Client: The target is a DsrE/DsrF-like family protein from Euzebya.

Target sequence: MIASAALVLNAGSANEQTITALGLVERLVERGVTVRVFAHDEAAVLSAGTHPVARAVEGLIRKGVLGGPLQWIVETDASVALGVDGRQATGVIEGDHAELWGVVRDADLVLSVGVGS

Starting binder: MSLSPEDYAELGKMILEEFRKRGVSEETLRALDAAMRALAEDPDVPAEEAAERLPEEYADIFEEIVERFRERNR

Here is the predicted structure of the unmutated complex.
């Protein structure tokens, strides 16, 4: 039985991969699964400013109460490199590999979505 | 070589799975936290150096998995 899931995202476009990942996050949250997202590389824009999917990301974050089942973590270096560190949606958490390790350590399921490295 | 978040997460999961199969203590998990942080700070750090706080049995496991992972991703 899965109680927690981690998603590692690296793509910043509003493509089918991204939409599928958001849908998965929504379904997991609706099932009561604790979800933690780690967005790095171009994915740092997904939760920022006027990006096409930013409203959906904000909606997912808001579904959680304070300390709820969804955390959206953006890699700090990626956010800065893309110039969106000041434009992240309310509730986005800044993190690095230390936060990623904690996410992985506590997750029953770890999924990566996006282009391969 | 650089270590993507995806690679770092996969590596950490592989190591943690092996440690948990053997019944790992909280003290050993804290030593693993230190080892994983060392890998994050310097992806090329010698595995035995990153594992210096781990008990010998767990350090051997950590080193083997890290070396195997590095060879796979070369």
């Amino acid at each position: 039985m899965i109680a927690s899931a981690a998603l590692v995202l690296n793509a910043g476009s509003a493509n089918e991969q991204t939409i599928t990942a958001l849908g998965l996050v929504e379904r997991l949250v609706e099932r009561g699964v604790t979800v933690r997202v780690f967005a790095h590389d171009e994915a740092a824009v997904l939760s920022a400013g006027t990006h096409p999917v930013a409203r959906a990301v904000e909606g997912l974050i808001r579904k959680g109460v304070l300390g709820g089942p969804l955390q959206w973590i953006v890699e700090t270096d990626a956010s800065v490199a893309l110039g969106v560190d000041g434009r992240q949606a309310t509730g986005v958490i800044e993190g690095d590999h230390a936060e990623l390790w904690g996410v992985v350590r506590d997750a029953d399921l770890v999924l990566s979505v996006g282009v391969g490295s | 070589m650089s270590l993507s978040p995806e690679d770092y997460a996969e590596l950490g999961k592989m190591i943690l799975e092996e440690f948990r199969k053997r019944g790992v203590s909280e003290e050993t998990l804290r030593a693993l936290d230190a080892a994983m942080r060392a890998l994050a700070e310097d992806p090329d750090v010698p595995a035995e150096e990153a594992a210096e706080r781990l008990p010998e049995e767990y350090a051997d496991i950590f080193e083997e998995i890290v070396e195997r992972f590095r060879e796979r991703n070369r």

Consultant: All structures and binding effects here are computational predictions, not experimental measurements.

Client: What does E6S do, in the binder's first helix?

Consultant: Predicted binding is reduced. E6 hydrogen-bonds to target N10 and H40 and rests against V8 and H40. Serine only grazes the latter pair, probably being too short to keep the bonds. The starting binder remains the parent, the best design so far.

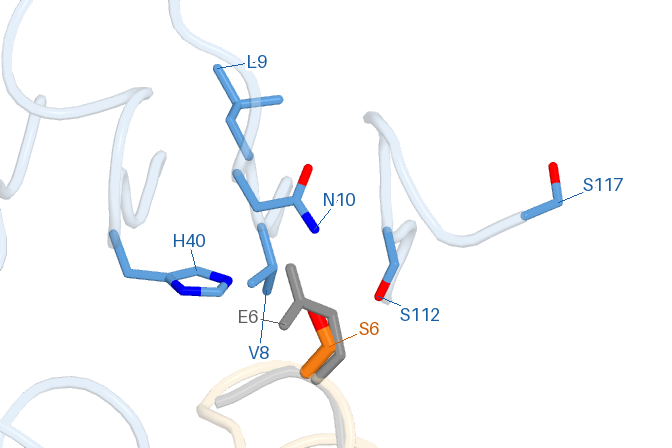
E6S near target V8, N10 and H40, with the old side chain gray, the new one orange and target residues blue. The close-ups each come from a single predicted structure, whose polar contacts are dashed; the text goes by what most predictions agree on, which may be fewer bonds.

Client: And R37E, in the second helix?

Consultant: Predicted binding is essentially unchanged, so the parent stays. Arginine only brushes target A98 and glutamate finds no lasting partner, which may explain why reversing the charge matters little.

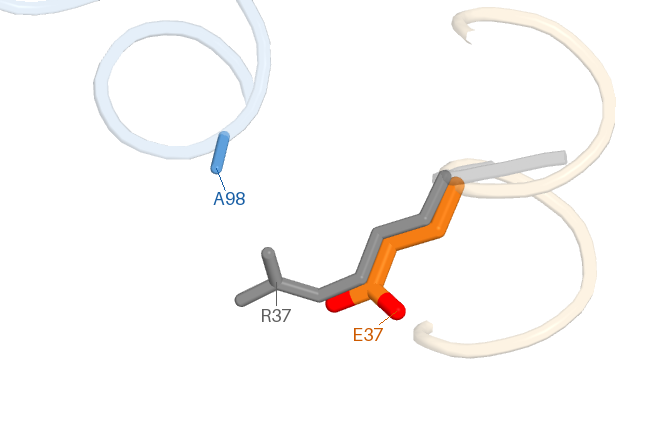
R37E beside target A98.

Client: What about L16G with D33S, one in each helix?

Consultant: This is a far poorer predicted binder, with no reliable placement on the target. In the parent, L16 lies against target W101 and R105, while D33 hydrogen-bonds to W101 and forms a salt bridge with R105. Either truncation could remove important support.

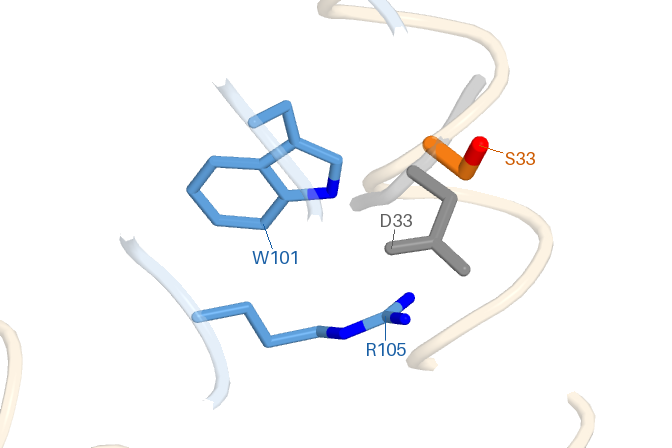
D33S overlaid on the parent's pose, with target W101 and R105.

Client: How does P5F fare, at the start of the first helix?

Consultant: It improves predicted binding and becomes the parent. Proline contacts target F38 and H40; phenylalanine keeps those and also reaches E75, D96, H97 and L100. The larger ring appears to fill space that proline leaves empty.

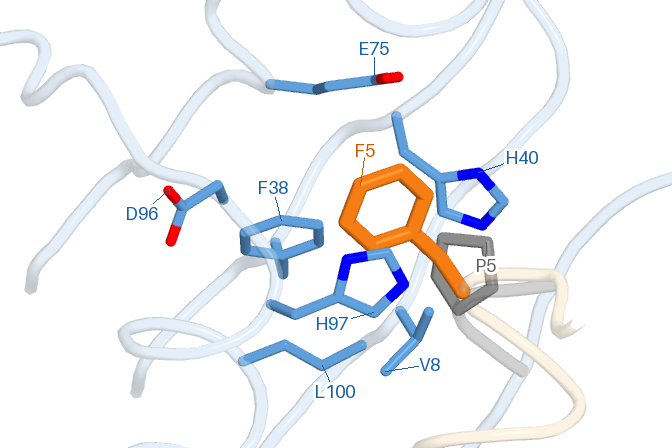
P5F among target F38, H40, E75, D96, H97 and L100.

Client: And A9L, one turn along?

Consultant: Predicted binding is improved, and L9 is kept. Alanine sits against target L100, whereas leucine meets V8, a plausible hydrophobic match. The binder also shifts: its Y8 gains a hydrogen bond to target H97, while its F5 leaves F38, E75 and D96 for V8. The benefit may therefore extend beyond leucine's own contact.

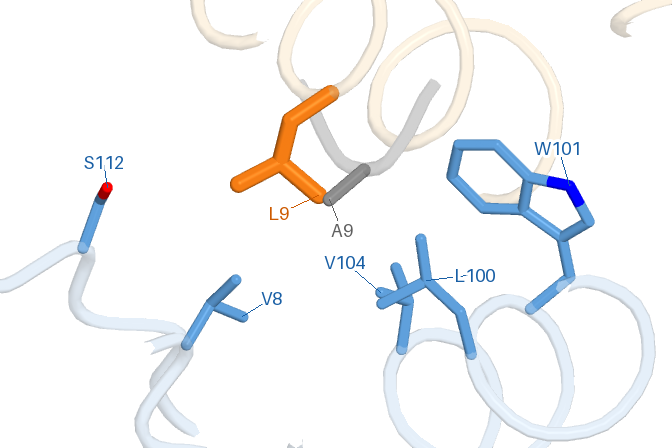
A9L with target V8, L100 and V104.

Client: Suppose F5P, L9A and K13A in the first helix join L29E in the second?

Consultant: Predicted binding is reduced, and the parent stands. Proline contacts target F38 and H40, but the alanines only skim the patch around V8, V104 and V110. Glutamate loses L29's contact with target W101 and G102, and the binder shifts. Lost hydrophobic packing is a likely cause, shared in unknown proportions.

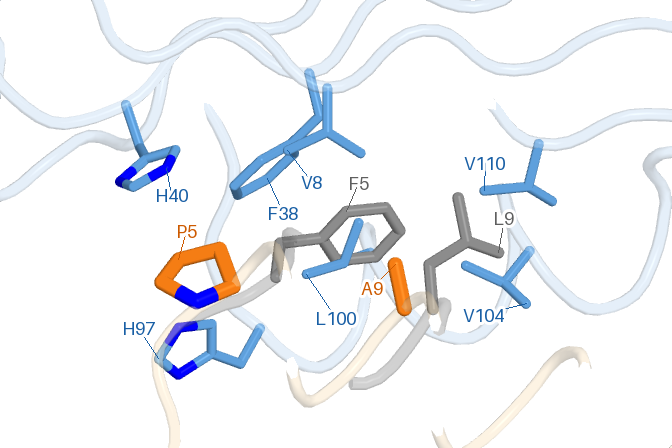
F5P and L9A near target V8, F38 and H40, with the parent overlaid on the new pose.

Client: What of Y8F, the loop mutation V24M, and L32H in the second helix?

Consultant: Predicted binding falls sharply, leaving no dependable pose. Phenylalanine lacks the hydroxyl available for Y8's bond to target H97, and histidine puts a polar ring where L32 meets target W101. V24 also contacts target R105 in the parent. Any of these changes could be responsible.

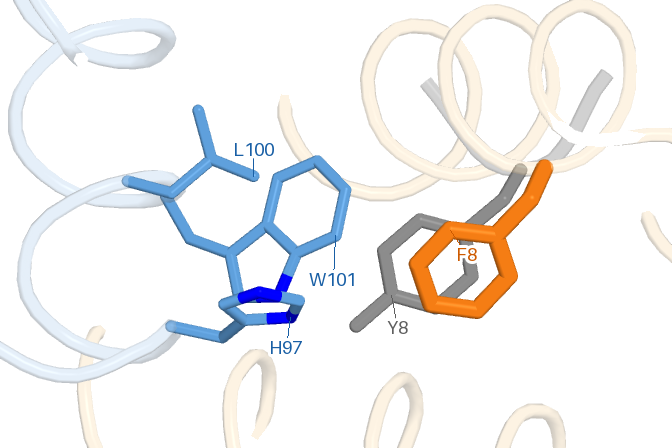
Y8F overlaid on the parent's pose, with target H97, L100 and W101.

Client: And M36R alone, in the second helix?

Consultant: It makes a much poorer predicted binder whose position is uncertain. M36 lies against target W101, and a charged arginine probably cannot replace that nonpolar contact.

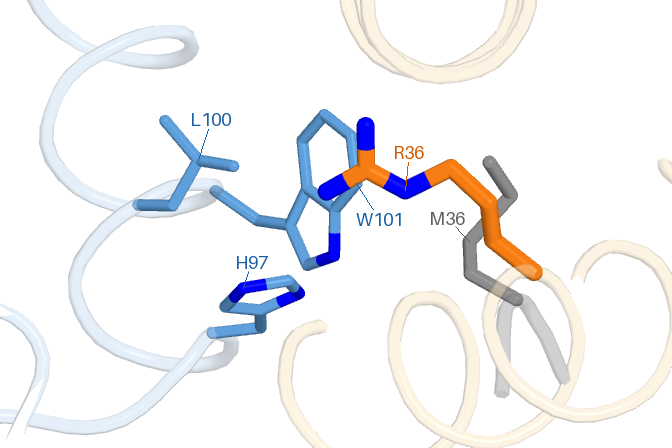
M36R overlaid on the parent's pose, with target H97, L100 and W101.

Client: How about L3M in the opening loop, with Y8W, L9G and K13F?

Consultant: Together they improve predicted binding and form the new parent. M3 gains a backbone hydrogen bond to target H97. W8 bonds to H97's backbone and covers H97, L100 and W101, adding L100 to tyrosine's contacts. G9 and F13 make only slight contact, but the binder shifts and its F5 regains target F38, E75 and D96. No single mutation can be credited.

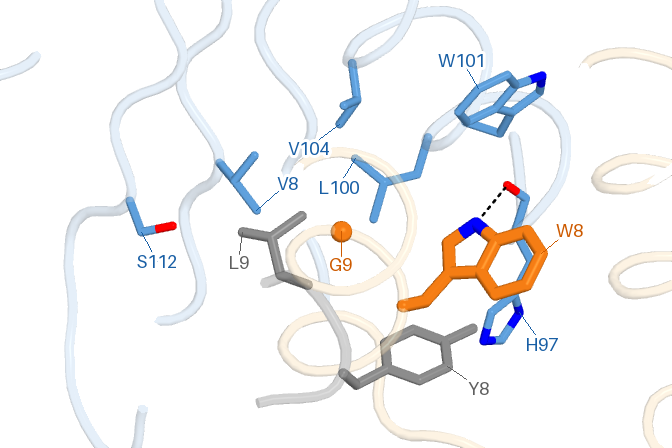
Y8W and L9G with target V8, H97, L100 and W101.

Client: What happens with G9L, F13K and R20K, all in the first helix?

Consultant: The result is a better predicted binder, so all are carried forward. L9 again meets target V8. Residue 13 remains peripheral, and K20 loses arginine's faint contact with target R105. Restored packing and a better helix former than glycine are plausible reasons, though neither is isolated.

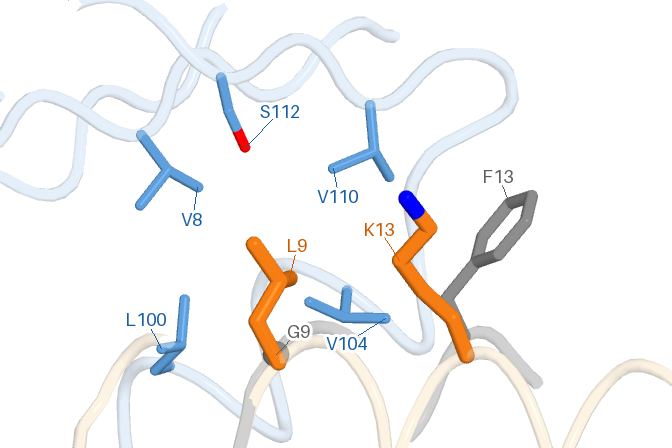
G9L and F13K near target V8, V104 and V110.

Client: And D7G with K20R, in that same helix?

Consultant: Predicted binding is greatly reduced, and no trustworthy pose emerges. Neither parent residue touches the target consistently, so contacts do not explain this. Glycine may destabilize the helix.

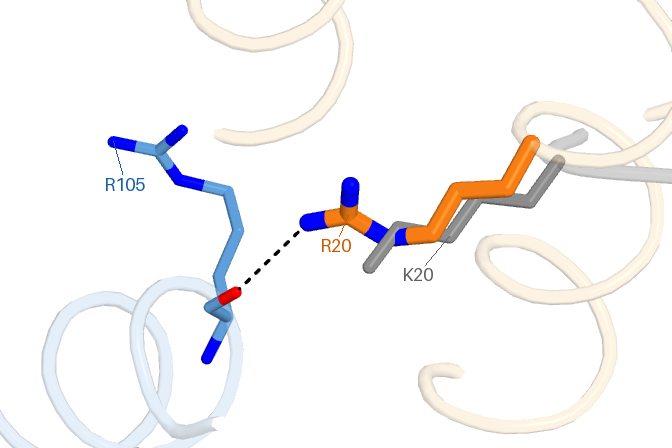
K20R beside target R105.

Client: What about E6D with G12A, also in the first helix?

Consultant: Predicted binding improves, making this the parent. Like glutamate, D6 hydrogen-bonds to target N10 and lies near the similarly charged D41. A12 rests on target W101, which glycine hardly reaches. That contact and a steadier helix may help, but the mutations' effects cannot be separated.

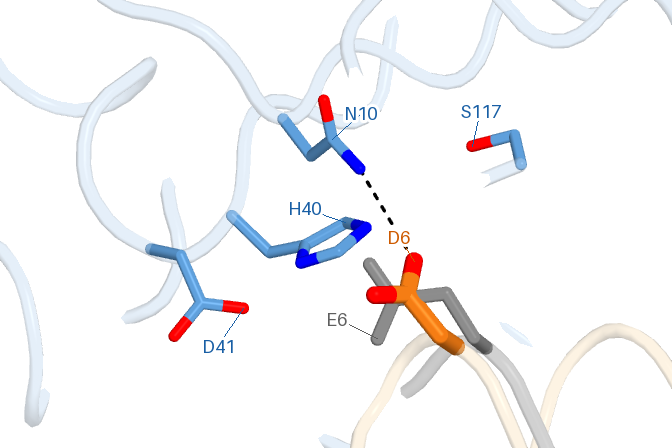
E6D with target N10, H40 and D41.

Client: Does R37N make a difference?

Consultant: Predicted binding stays about the same, and R37 is retained. Asparagine removes a positive charge near target R105 but only brushes A98 and W101. As with glutamate, this position seems tolerant.

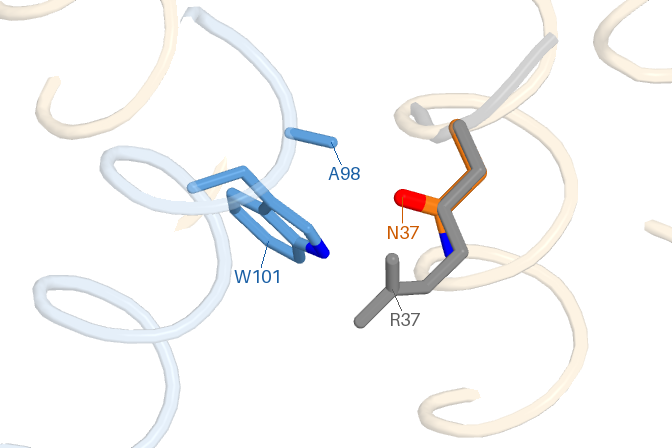
R37N near target A98 and W101.

Client: And D6T with D33L?

Consultant: That design is a far poorer predicted binder and has no convincing pose. Threonine may disturb D6's bond to target N10, while leucine can supply neither D33's hydrogen bond to target W101 nor its salt bridge with R105. Either could matter.

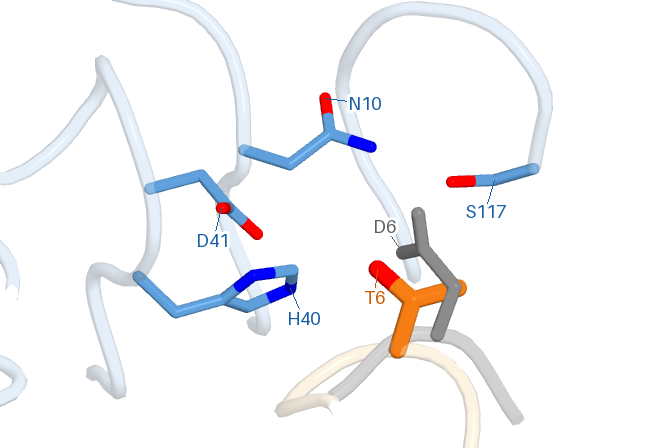
D6T overlaid on the parent's pose, with target N10, H40 and D41.

Client: What does F5N do?

Consultant: It reduces predicted binding and is dropped. Asparagine hydrogen-bonds to target H40, E75 and H97, but keeps only H40 among phenylalanine's packing partners. Binder D6 also loses its bond to N10. The new polar contacts apparently cannot make up for the ring.

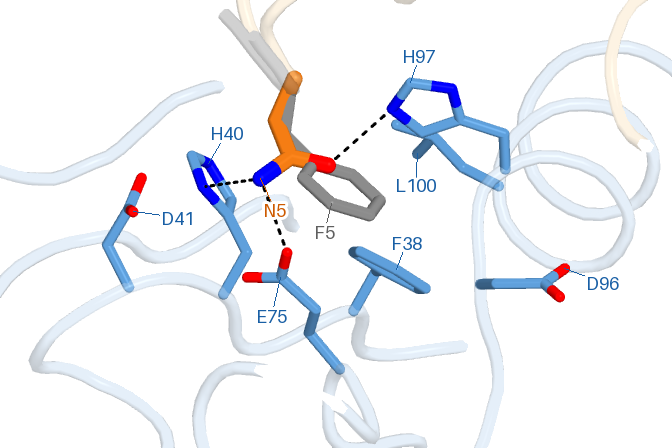
F5N among target F38, H40, E75, D96 and H97.

Client: How do F5P, D6K and W8L fare together?

Consultant: Predicted binding drops steeply, with no credible placement. The design removes the rings that cover target F38, H40, H97 and W101, and reverses the charge of the residue bonded to N10. Lost aromatic packing probably contributes.

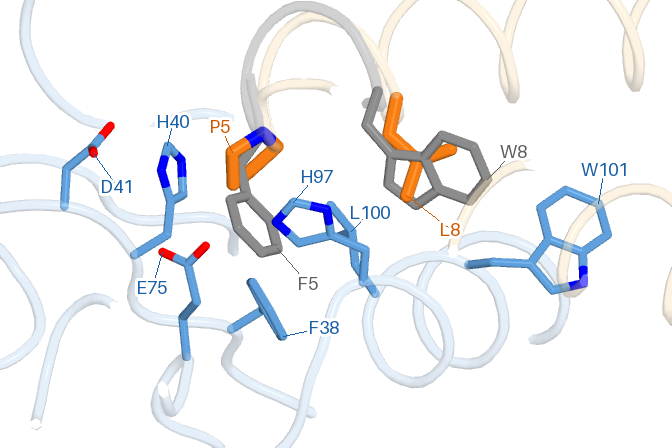
F5P and W8L with target F38, H40, H97 and W101.

Client: And F5K, D6E and L32Y?

Consultant: Predicted binding is much reduced, and the pose is unresolved. Lysine replaces the ring beside target F38 and H40, and tyrosine may crowd target W101 where L32 fits. Earlier parents accommodate E6, so the other mutations are likelier causes.

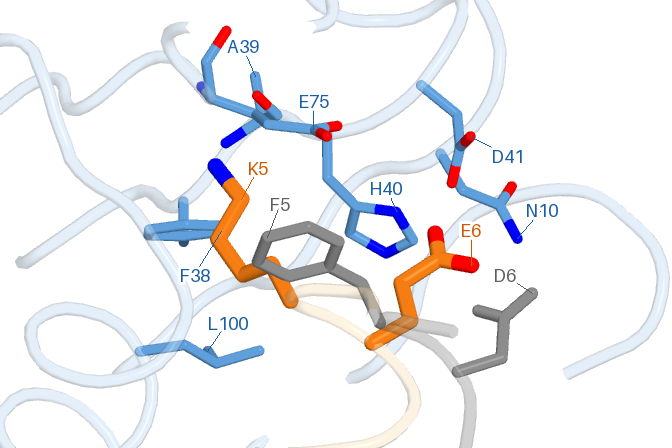
F5K and D6E overlaid on the parent's pose, with target N10, F38, H40 and D41.

Client: Which design is best overall?

Consultant: The parent formed by E6D and G12A. It is a far better predicted binder than the start, with a confidently modelled interface, and carries L3M, P5F, E6D, Y8W, A9L, G12A and R20K.

Its sequence: MSMSFDDWLELAKMILEEFKKRGVSEETLRALDAAMRALAEDPDVPAEEAAERLPEEYADIFEEIVERFRERNR

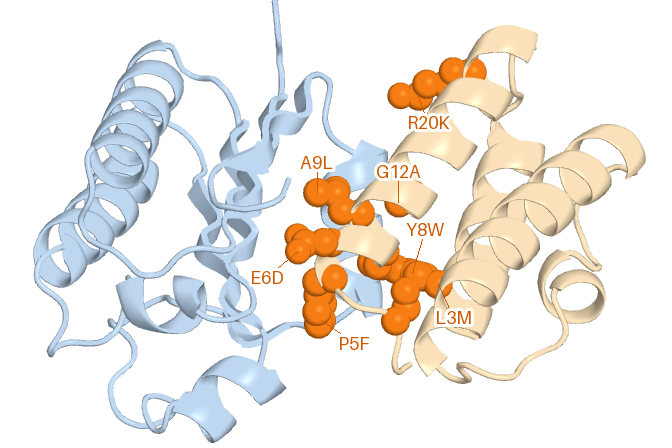
The final complex, with the target pale blue, the binder pale orange and side chains that differ from the start as orange spheres.

Client: What does this target want from a binder?

Consultant: The predictions favor an aromatic ring at binder position 5, against target F38, H40 and H97, and leucine at 9, against V8. The best design surrounds target W101 with W8, A12, L16, L32 and M36, which suggests a preference for nonpolar side chains there. Its polar anchors are an acidic residue at 6, bonded to target N10, and D33, paired with W101 and R105. Position 37 tolerates different charges.

The predictions argue against proline or asparagine at 5, serine at 6 and arginine at 36. Replacing L16, L32 or D33, or putting glycine at 7, also looks risky, though that evidence comes only from combined mutations.